The binder covers a run of strands on its target, an EfeO-type cupredoxin-like domain-containing protein from Actinomycetota, along with an acidic loop and a nearby short helix.

Target sequence: MIPSEDTVEKGKVTFNVSNKGPEDDHELVVIKTDLSPVDLPTNPNGSVNEEGQGIEAIGEIAEFPPGEERTQAFDLESGSYVLICNVYDEAEKESHYQEGMRVSLTVE

Starting binder: QTIEEVKEELKKEYGLDLPDKPGEYESKENADVYFYVENGYLITLVKTKDGIEVFMIKVKELVEINQ

Structure prediction before any mutation:
């Protein structure tokens, strides 16, 4: 049986995040939640309300531009997580979360 | 730039062979989302009117098990 590639062990987990662009800044927000990635509580503009019910924002890698990478470690307990970009594009009136920048991660 | 061209770039730079359409979720009028899990990468491609946004997360754990 081959383990899932979206599962990591609990403890210090390092994220290397690449924004390959071409145009938007992105961030990474690490959210502990049992909710589906599509069901996170949102603000009126469609971004995730990081203080909303059913989630716990563990930390974030601050917004950075195309062509750059960031690396940051977080101490993660066992559980279900959702990783998002929570940038809101003011010019286009678009939430990156609503555009689909959300993915589940299981920590064991 | 097309989704297939992005896939070829990721194969060239990272050795990733992304499947055709395993993770197409939802679309807005001008956007499609493709999600892949490959070789420890979580990869999101968002097709927008201005191009394809590419966001990649490599997850690496530092194993210190204090039990």
């Amino acid at each position: 049986m081959i383990p899932s590639e979206d599962t990591v062990e609990k403890g210090k987990v390092t994220f290397n995040v690449s924004n390959k662009g071409p145009e938007d800044d992105h961030e990474l927000v690490v959210i502990k939640t049992d909710l589906s990635p599509v069901d996170l509580p949102t603000n009126p503009n469609g971004s995730v309300n990081e203080e909303g019910q059913g989630i716990e924002a563990i930390g974030e890698i601050a917004e950075f531009p195309p062509g750059e990478e960031r690396t940051q470690a977080f101490d993660l307990e066992s559980g279900s997580y959702v990783l998002i970009c929570n940038v809101y594009d003011e010019a286009e009136k678009e939430s990156h979360y609503q555009e689909g920048m959300r993915v589940s991660l299981t920590v064991e | 730039q097309t989704i297939e061209e992005v896939k070829e770039e990721l194969k060239k730079e990272y050795g990733l062979d992304l499947p055709d359409k395993p993770g197409e979720y939802e679309s807005k009028e001008n956007a499609d989302v493709y999600f892949y899990v490959e070789n420890g990468y979580l990869i999101t491609l968002v097709k927008t009117k201005d191009g394809i946004e590419v966001f990649m997360i490599k997850v690496k754990e530092l194993v210190e098990i204090n039990q």

All structures and binding effects here come from a model, with nothing measured at the bench. Mutations are always in the binder, whose fourth strand initially pairs with target residues T14 to G21.

## Mutant 1

Problem: What do M56L and K60N, both in the fourth strand, do to the starting design?

Solution: They are predicted to strengthen binding, and this mutant becomes the current lead. Both positions keep their backbone hydrogen bonds. Leucine rests against target K20, as methionine did, and also against S18. That extra packing may help, though neither mutation is tested alone.

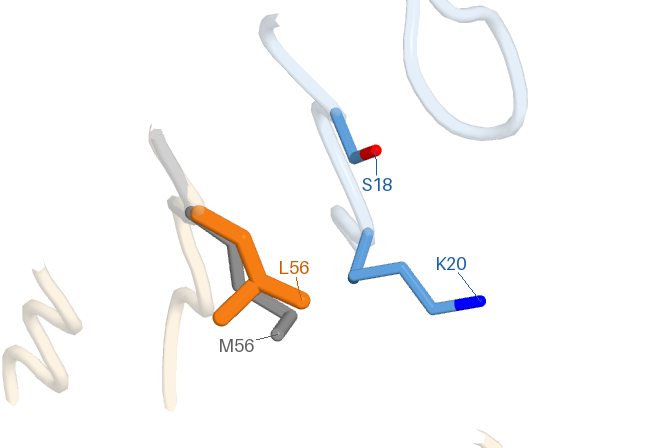
M56L beside target S18 and K20, with the old side chain gray, the new one orange and target residues blue. Each close-up shows one of several predicted models, with close polar atoms joined by dashes; the text counts only contacts that most of the models share.

## Mutant 2

Problem: How does K28L, in the first strand, compare with the current lead?

Solution: Predicted binding strengthens, and K28L is carried forward. Lysine had no lasting contact, whereas leucine leans on target E99, plausibly against the nonpolar stem of that glutamate.

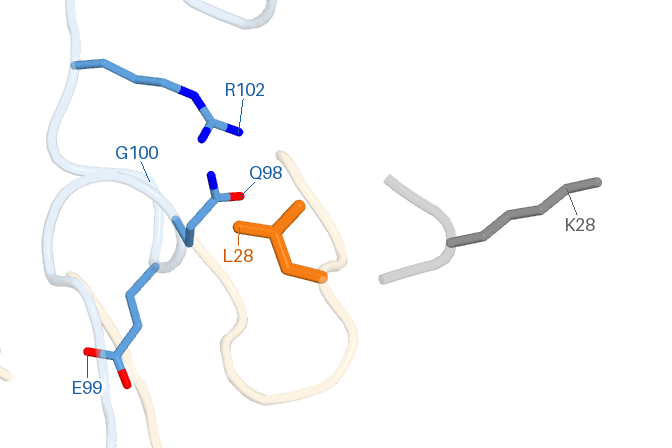
K28L near target E99 and G100, with the old binder laid onto the new pose.

## Mutant 3

Problem: What follows from D50E in a loop and E53T in the fourth strand?

Solution: The pair is predicted to weaken binding greatly. E53 hydrogen-bonded to target H26 and the backbone of E23 and D24; the shorter threonine merely rests on H26. Meanwhile, E50 brings its negative charge near target E23, D89, E92 and E94. Either change could be costly.

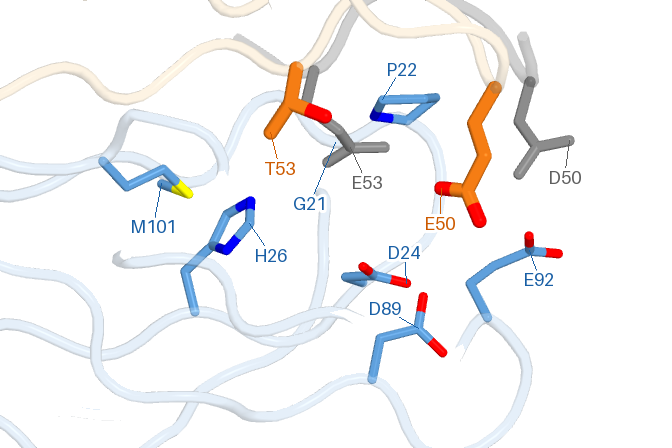
E53T and D50E with target D24, H26, D89 and E92.

## Mutant 4

Problem: What about L28I with F35H, in the first and second strands?

Solution: Predicted binding is essentially unchanged, so the current lead stays. Isoleucine meets target E99 just as leucine does, suggesting that either shape serves. H35 settles against target V103, where phenylalanine only grazed G100 and R102, without evident benefit.

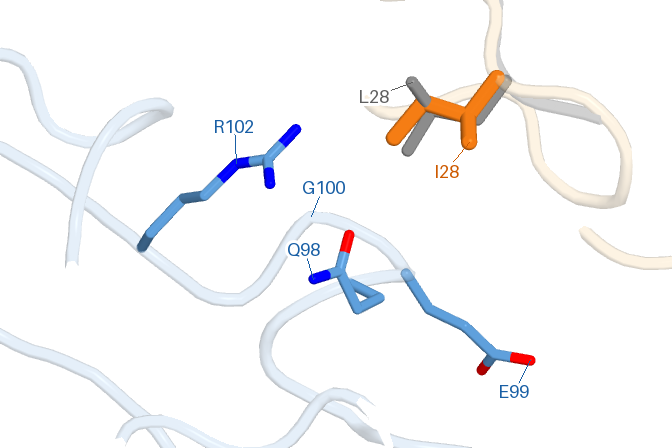
L28I beside target Q98, E99 and G100.

## Mutant 5

Problem: How does F55Y in the fourth strand fare with E61N and L62F in the following loop?

Solution: The model predicts about the same binding, and none is kept. Tyrosine adds a hydrogen bond to the backbone of target E27 but loses contact with S18 and N19. N61 bonds to the backbone of target E9 and K12, and F62 reaches E5 and V8, for no net gain.

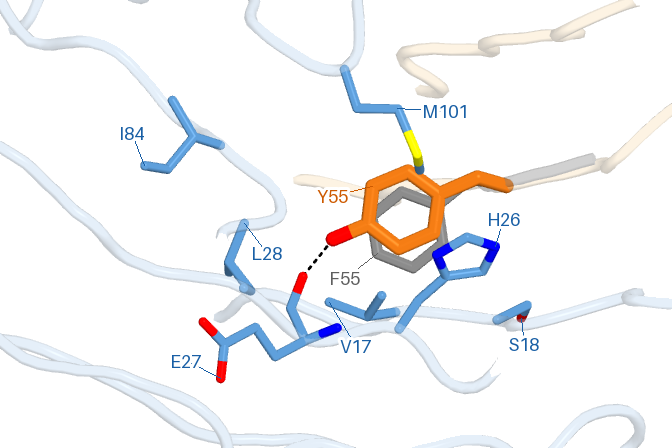
F55Y among target V17, H26, E27 and M101.

## Mutant 6

Problem: What happens with Y14T in the helix and E53V in the fourth strand?

Solution: Binding is predicted to weaken sharply. Threonine gives up the tyrosine's packing on target K20. Valine touches target H26 and M101 but cannot make the glutamate's side-chain hydrogen bonds. The binder also shifts, losing its salt bridge from E26 to target R102.

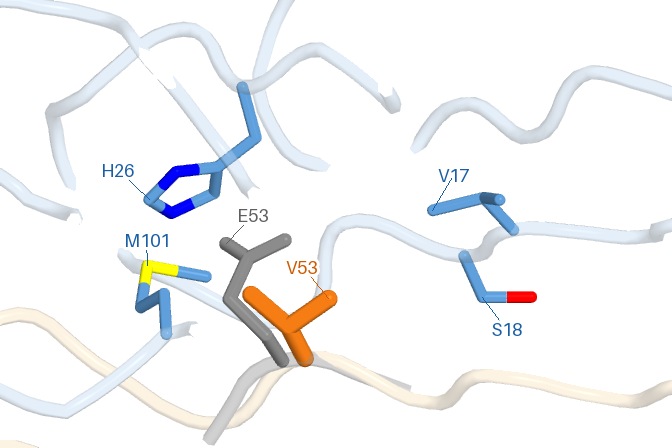
E53V near target H26 and M101, with the old binder laid onto the new pose.

## Mutant 7

Problem: What comes of F55L, in the fourth strand, with the loop mutations D50K and E61G?

Solution: Together they are predicted to strengthen binding greatly, giving a new current lead. D50 sat near the like-charged target E92, whereas K50 forms a salt bridge with E94. Leucine keeps most of the phenylalanine's contacts, including target V17, H26 and M101. Glycine sheds packing on target V8 and V13 but may let the loop turn, since binder L62 now pairs with the backbone of target E108. Their separate shares are unknown.

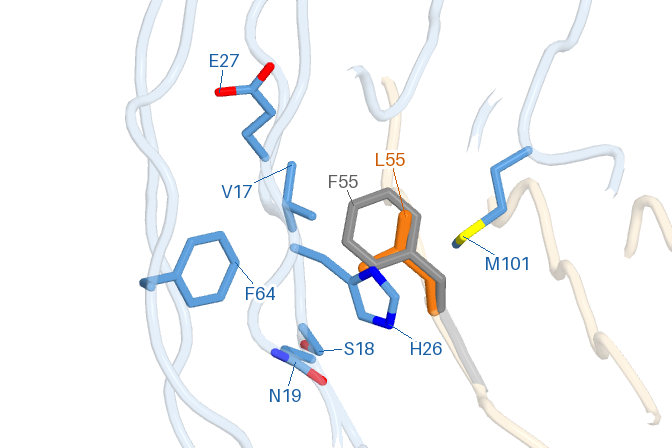
F55L among target V17, N19, H26 and M101.

## Mutant 8

Problem: What do E24Q in the first strand and G51K at the start of the fourth do?

Solution: Stronger binding is predicted, and both join the current lead. Glycine made no steady contact, but K51 forms salt bridges with target E23 and D24, while binder K50 switches from target E94 to E92. Position 24 stays off the target, so charge pairing by K51 is the likelier explanation.

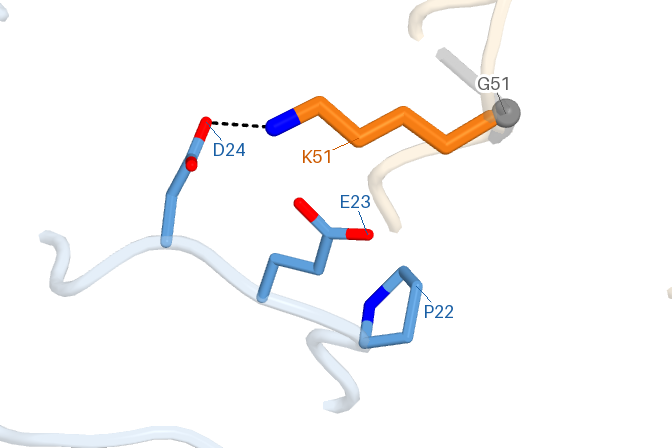
G51K beside target P22, E23 and D24.

## Mutant 9

Problem: How do the strand mutations L28K, T44Y and V59W fare together?

Solution: They are predicted to weaken binding substantially. K28 still touches target E99 and bonds to the backbone of Q98, Y44 gains contacts with target M101 through V103, and W59 meets target F15 as valine did. However, binder I57 loses target F15 and L28, hinting that the added bulk disrupts neighboring packing.

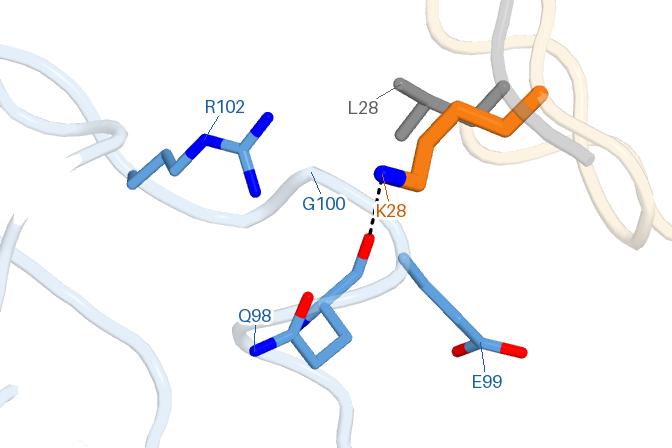
L28K near target Q98 and E99.

## Mutant 10

Problem: What about V33L in the second strand, with E53K and V54E in the fourth?

Solution: Predicted binding is far weaker. The model cannot place this binder reliably, so new contacts offer no explanation. In the current lead, V33 rests on target G100, E53 bonds to target H26, and V54 pairs with target K20 and G21.

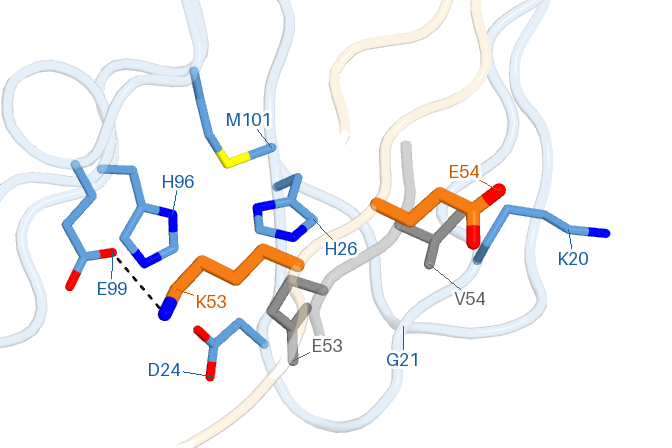
E53K and V54E with target K20, G21, D24 and H26.

## Mutant 11

Problem: What is the effect of L56Y and V63W, in the fourth and fifth strands?

Solution: A large weakening of binding is predicted. Y56 keeps the backbone bond to target S18. Valine nestled against target V13, L105 and V107, but tryptophan lies on D6 through V8 instead, and backbone bonds to target T106 and E108 disappear. The ring is probably too large for the valine's place.

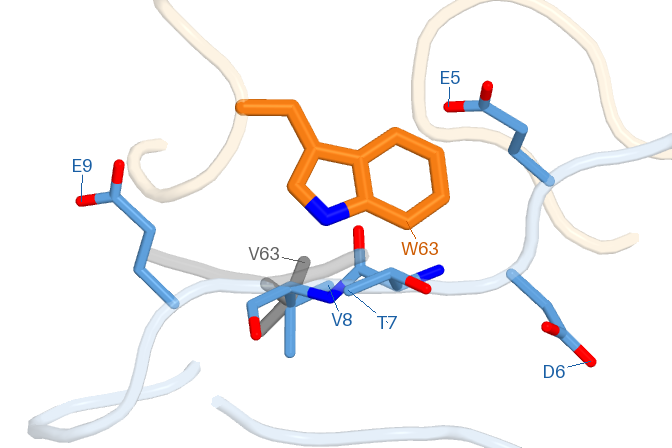
V63W along target D6, T7 and V8, with the old binder laid onto the new pose.

## Mutant 12

Problem: What if the loop mutation L62W accompanies V63A?

Solution: This pair is predicted to weaken binding. W62 keeps the backbone bond to target E108 and adds contacts with V8 and K10. Alanine touches the same three target residues as valine but may fill the space less well.

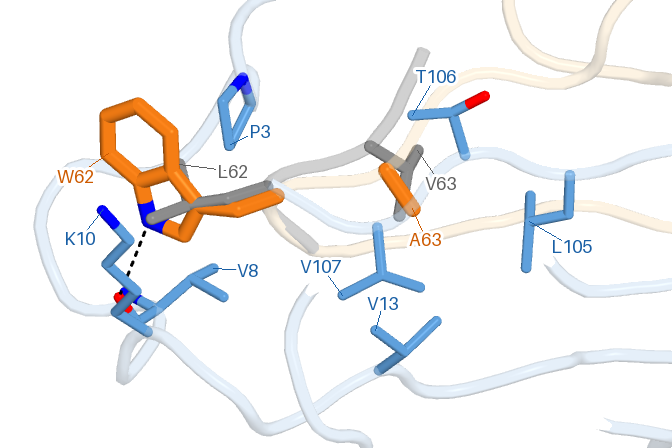
L62W and V63A with target V8, K10, V13, L105 and V107.

## Mutant 13

Problem: What do Y14T in the helix, L55Y in the fourth strand and G61E in the loop do?

Solution: Binding weakens markedly in the prediction. T14 loses the hydrogen bond to target K20, Y55 trades target N19 for a bond to the E27 backbone, and E61 rests on target V8. The binder shifts and L62 parts from target E108. Since Y55 was tolerated in mutant 5, the other mutations seem likelier causes.

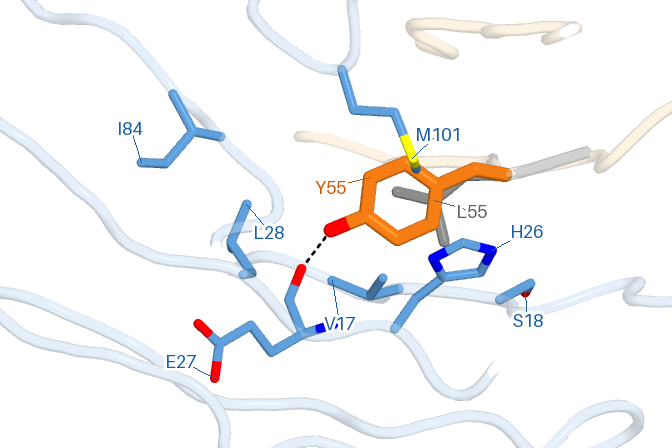
L55Y among target V17, H26, E27 and M101.

## Mutant 14

Problem: How do the strand mutations E26D and E53M compare with the current lead?

Solution: They are predicted to weaken binding considerably, and the binder changes position. The shorter D26 loses the salt bridge to target R102. Methionine lies against target D24, H96 and M101 but replaces none of the glutamate's hydrogen bonds.

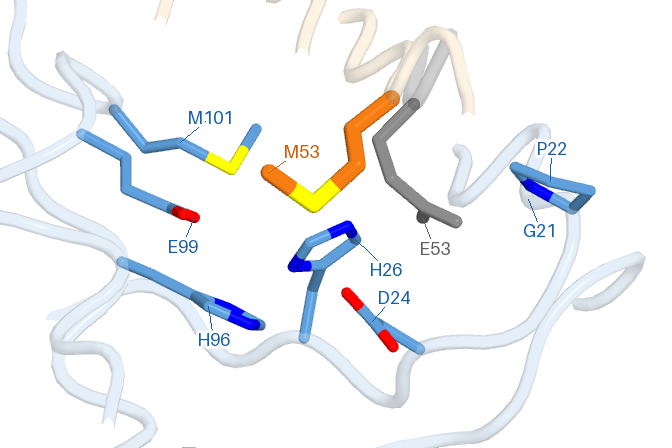
E53M near target D24, H26, H96 and M101.

## Mutant 15

Problem: What results from Y14H in the helix, E53Y in the fourth strand and L62M in the loop?

Solution: Weaker binding is predicted. H14 keeps the hydrogen bond to target K20 but not the packing. Y53 bonds to target D24 but no longer to E23 or H26, and binder K51 loses its bridge to target D24. M62 preserves the backbone pairing, so suspicion falls mainly on the other two.

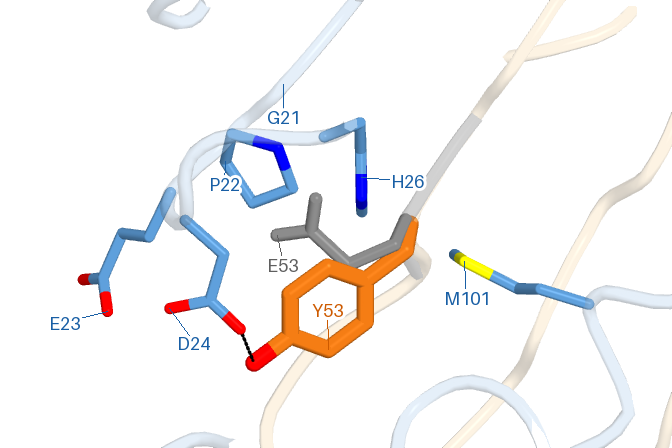
E53Y beside target P22, D24 and M101.

## Mutant 16

Problem: What do I52T and N60P, at opposite ends of the fourth strand, do?

Solution: The model predicts that they weaken binding. Position 52 only brushes the target either way. Proline lacks a backbone amide hydrogen, and the bond to target T14 disappears. Binder L62 also loses target E108, suggesting that the disturbance spreads along the chain.

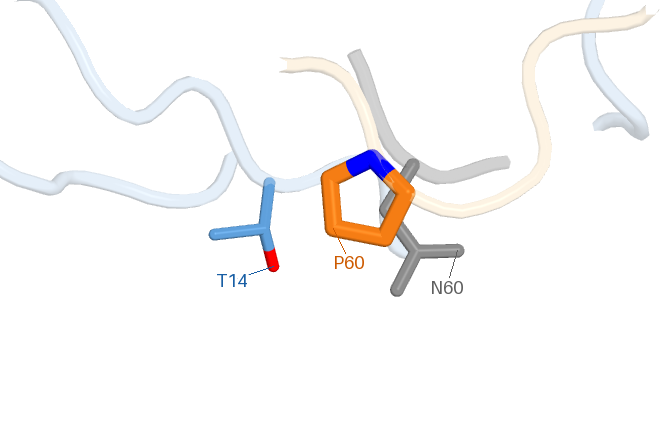
N60P against target T14.

## Mutant 17

Problem: What does I57M, in the fourth strand, do alone?

Solution: It is predicted to weaken binding. Methionine keeps target F15 and L28 but exchanges V17 for L83. Isoleucine's branched, strand-favoring side chain probably fits this hydrophobic patch better than a flexible one.

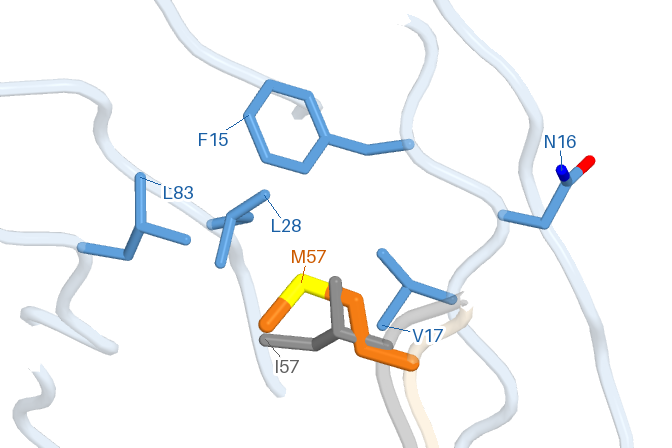
I57M among target F15, V17, L28 and L83.

## What the target wants

The best design overall is mutant 8, carrying E24Q, K28L, D50K, G51K, F55L, M56L, N60N's parent change K60N and E61G, with predicted binding far stronger than at the start.

Final binder: QTIEEVKEELKKEYGLDLPDKPGQYESLENADVYFYVENGYLITLVKTKKKIEVLLIKVNGLVEINQ

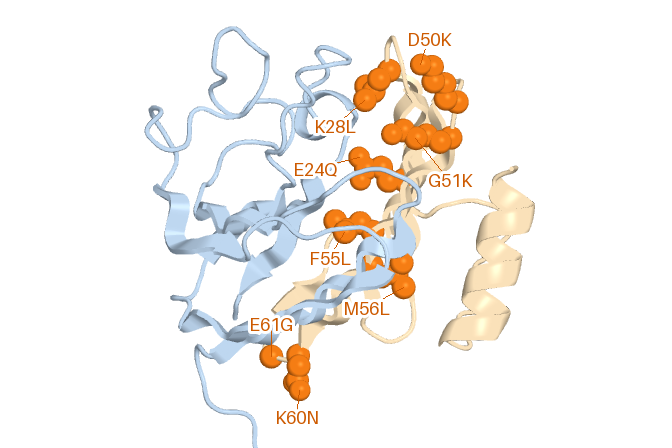
The final complex, with the target pale blue, the binder pale orange and side chains that differ from the start as orange spheres.

The predictions favor backbone pairing on two fronts: binder positions 54 to 60 along target T14 to G21, and positions 62 and 64 against target E108 and T106. Aliphatic side chains suit the packing, with L55 and I57 around target V17, V63 against target V13, L105 and V107, and leucine or isoleucine at 28 on target E99.

Among polar contacts, they favor lysines at 50 and 51 facing the target's acidic loops, Y14 on target K20, E26 reaching target R102, and E53 bonding to target H26 and the nearby backbone. Every mutant replacing E53 is predicted to bind more weakly, though each carries other mutations too.

They disfavor methionine at 57 and, with less certainty because the mutations came in groups, acids at 50, proline at 60, threonine at 14, and bulky rings at 59 or 63.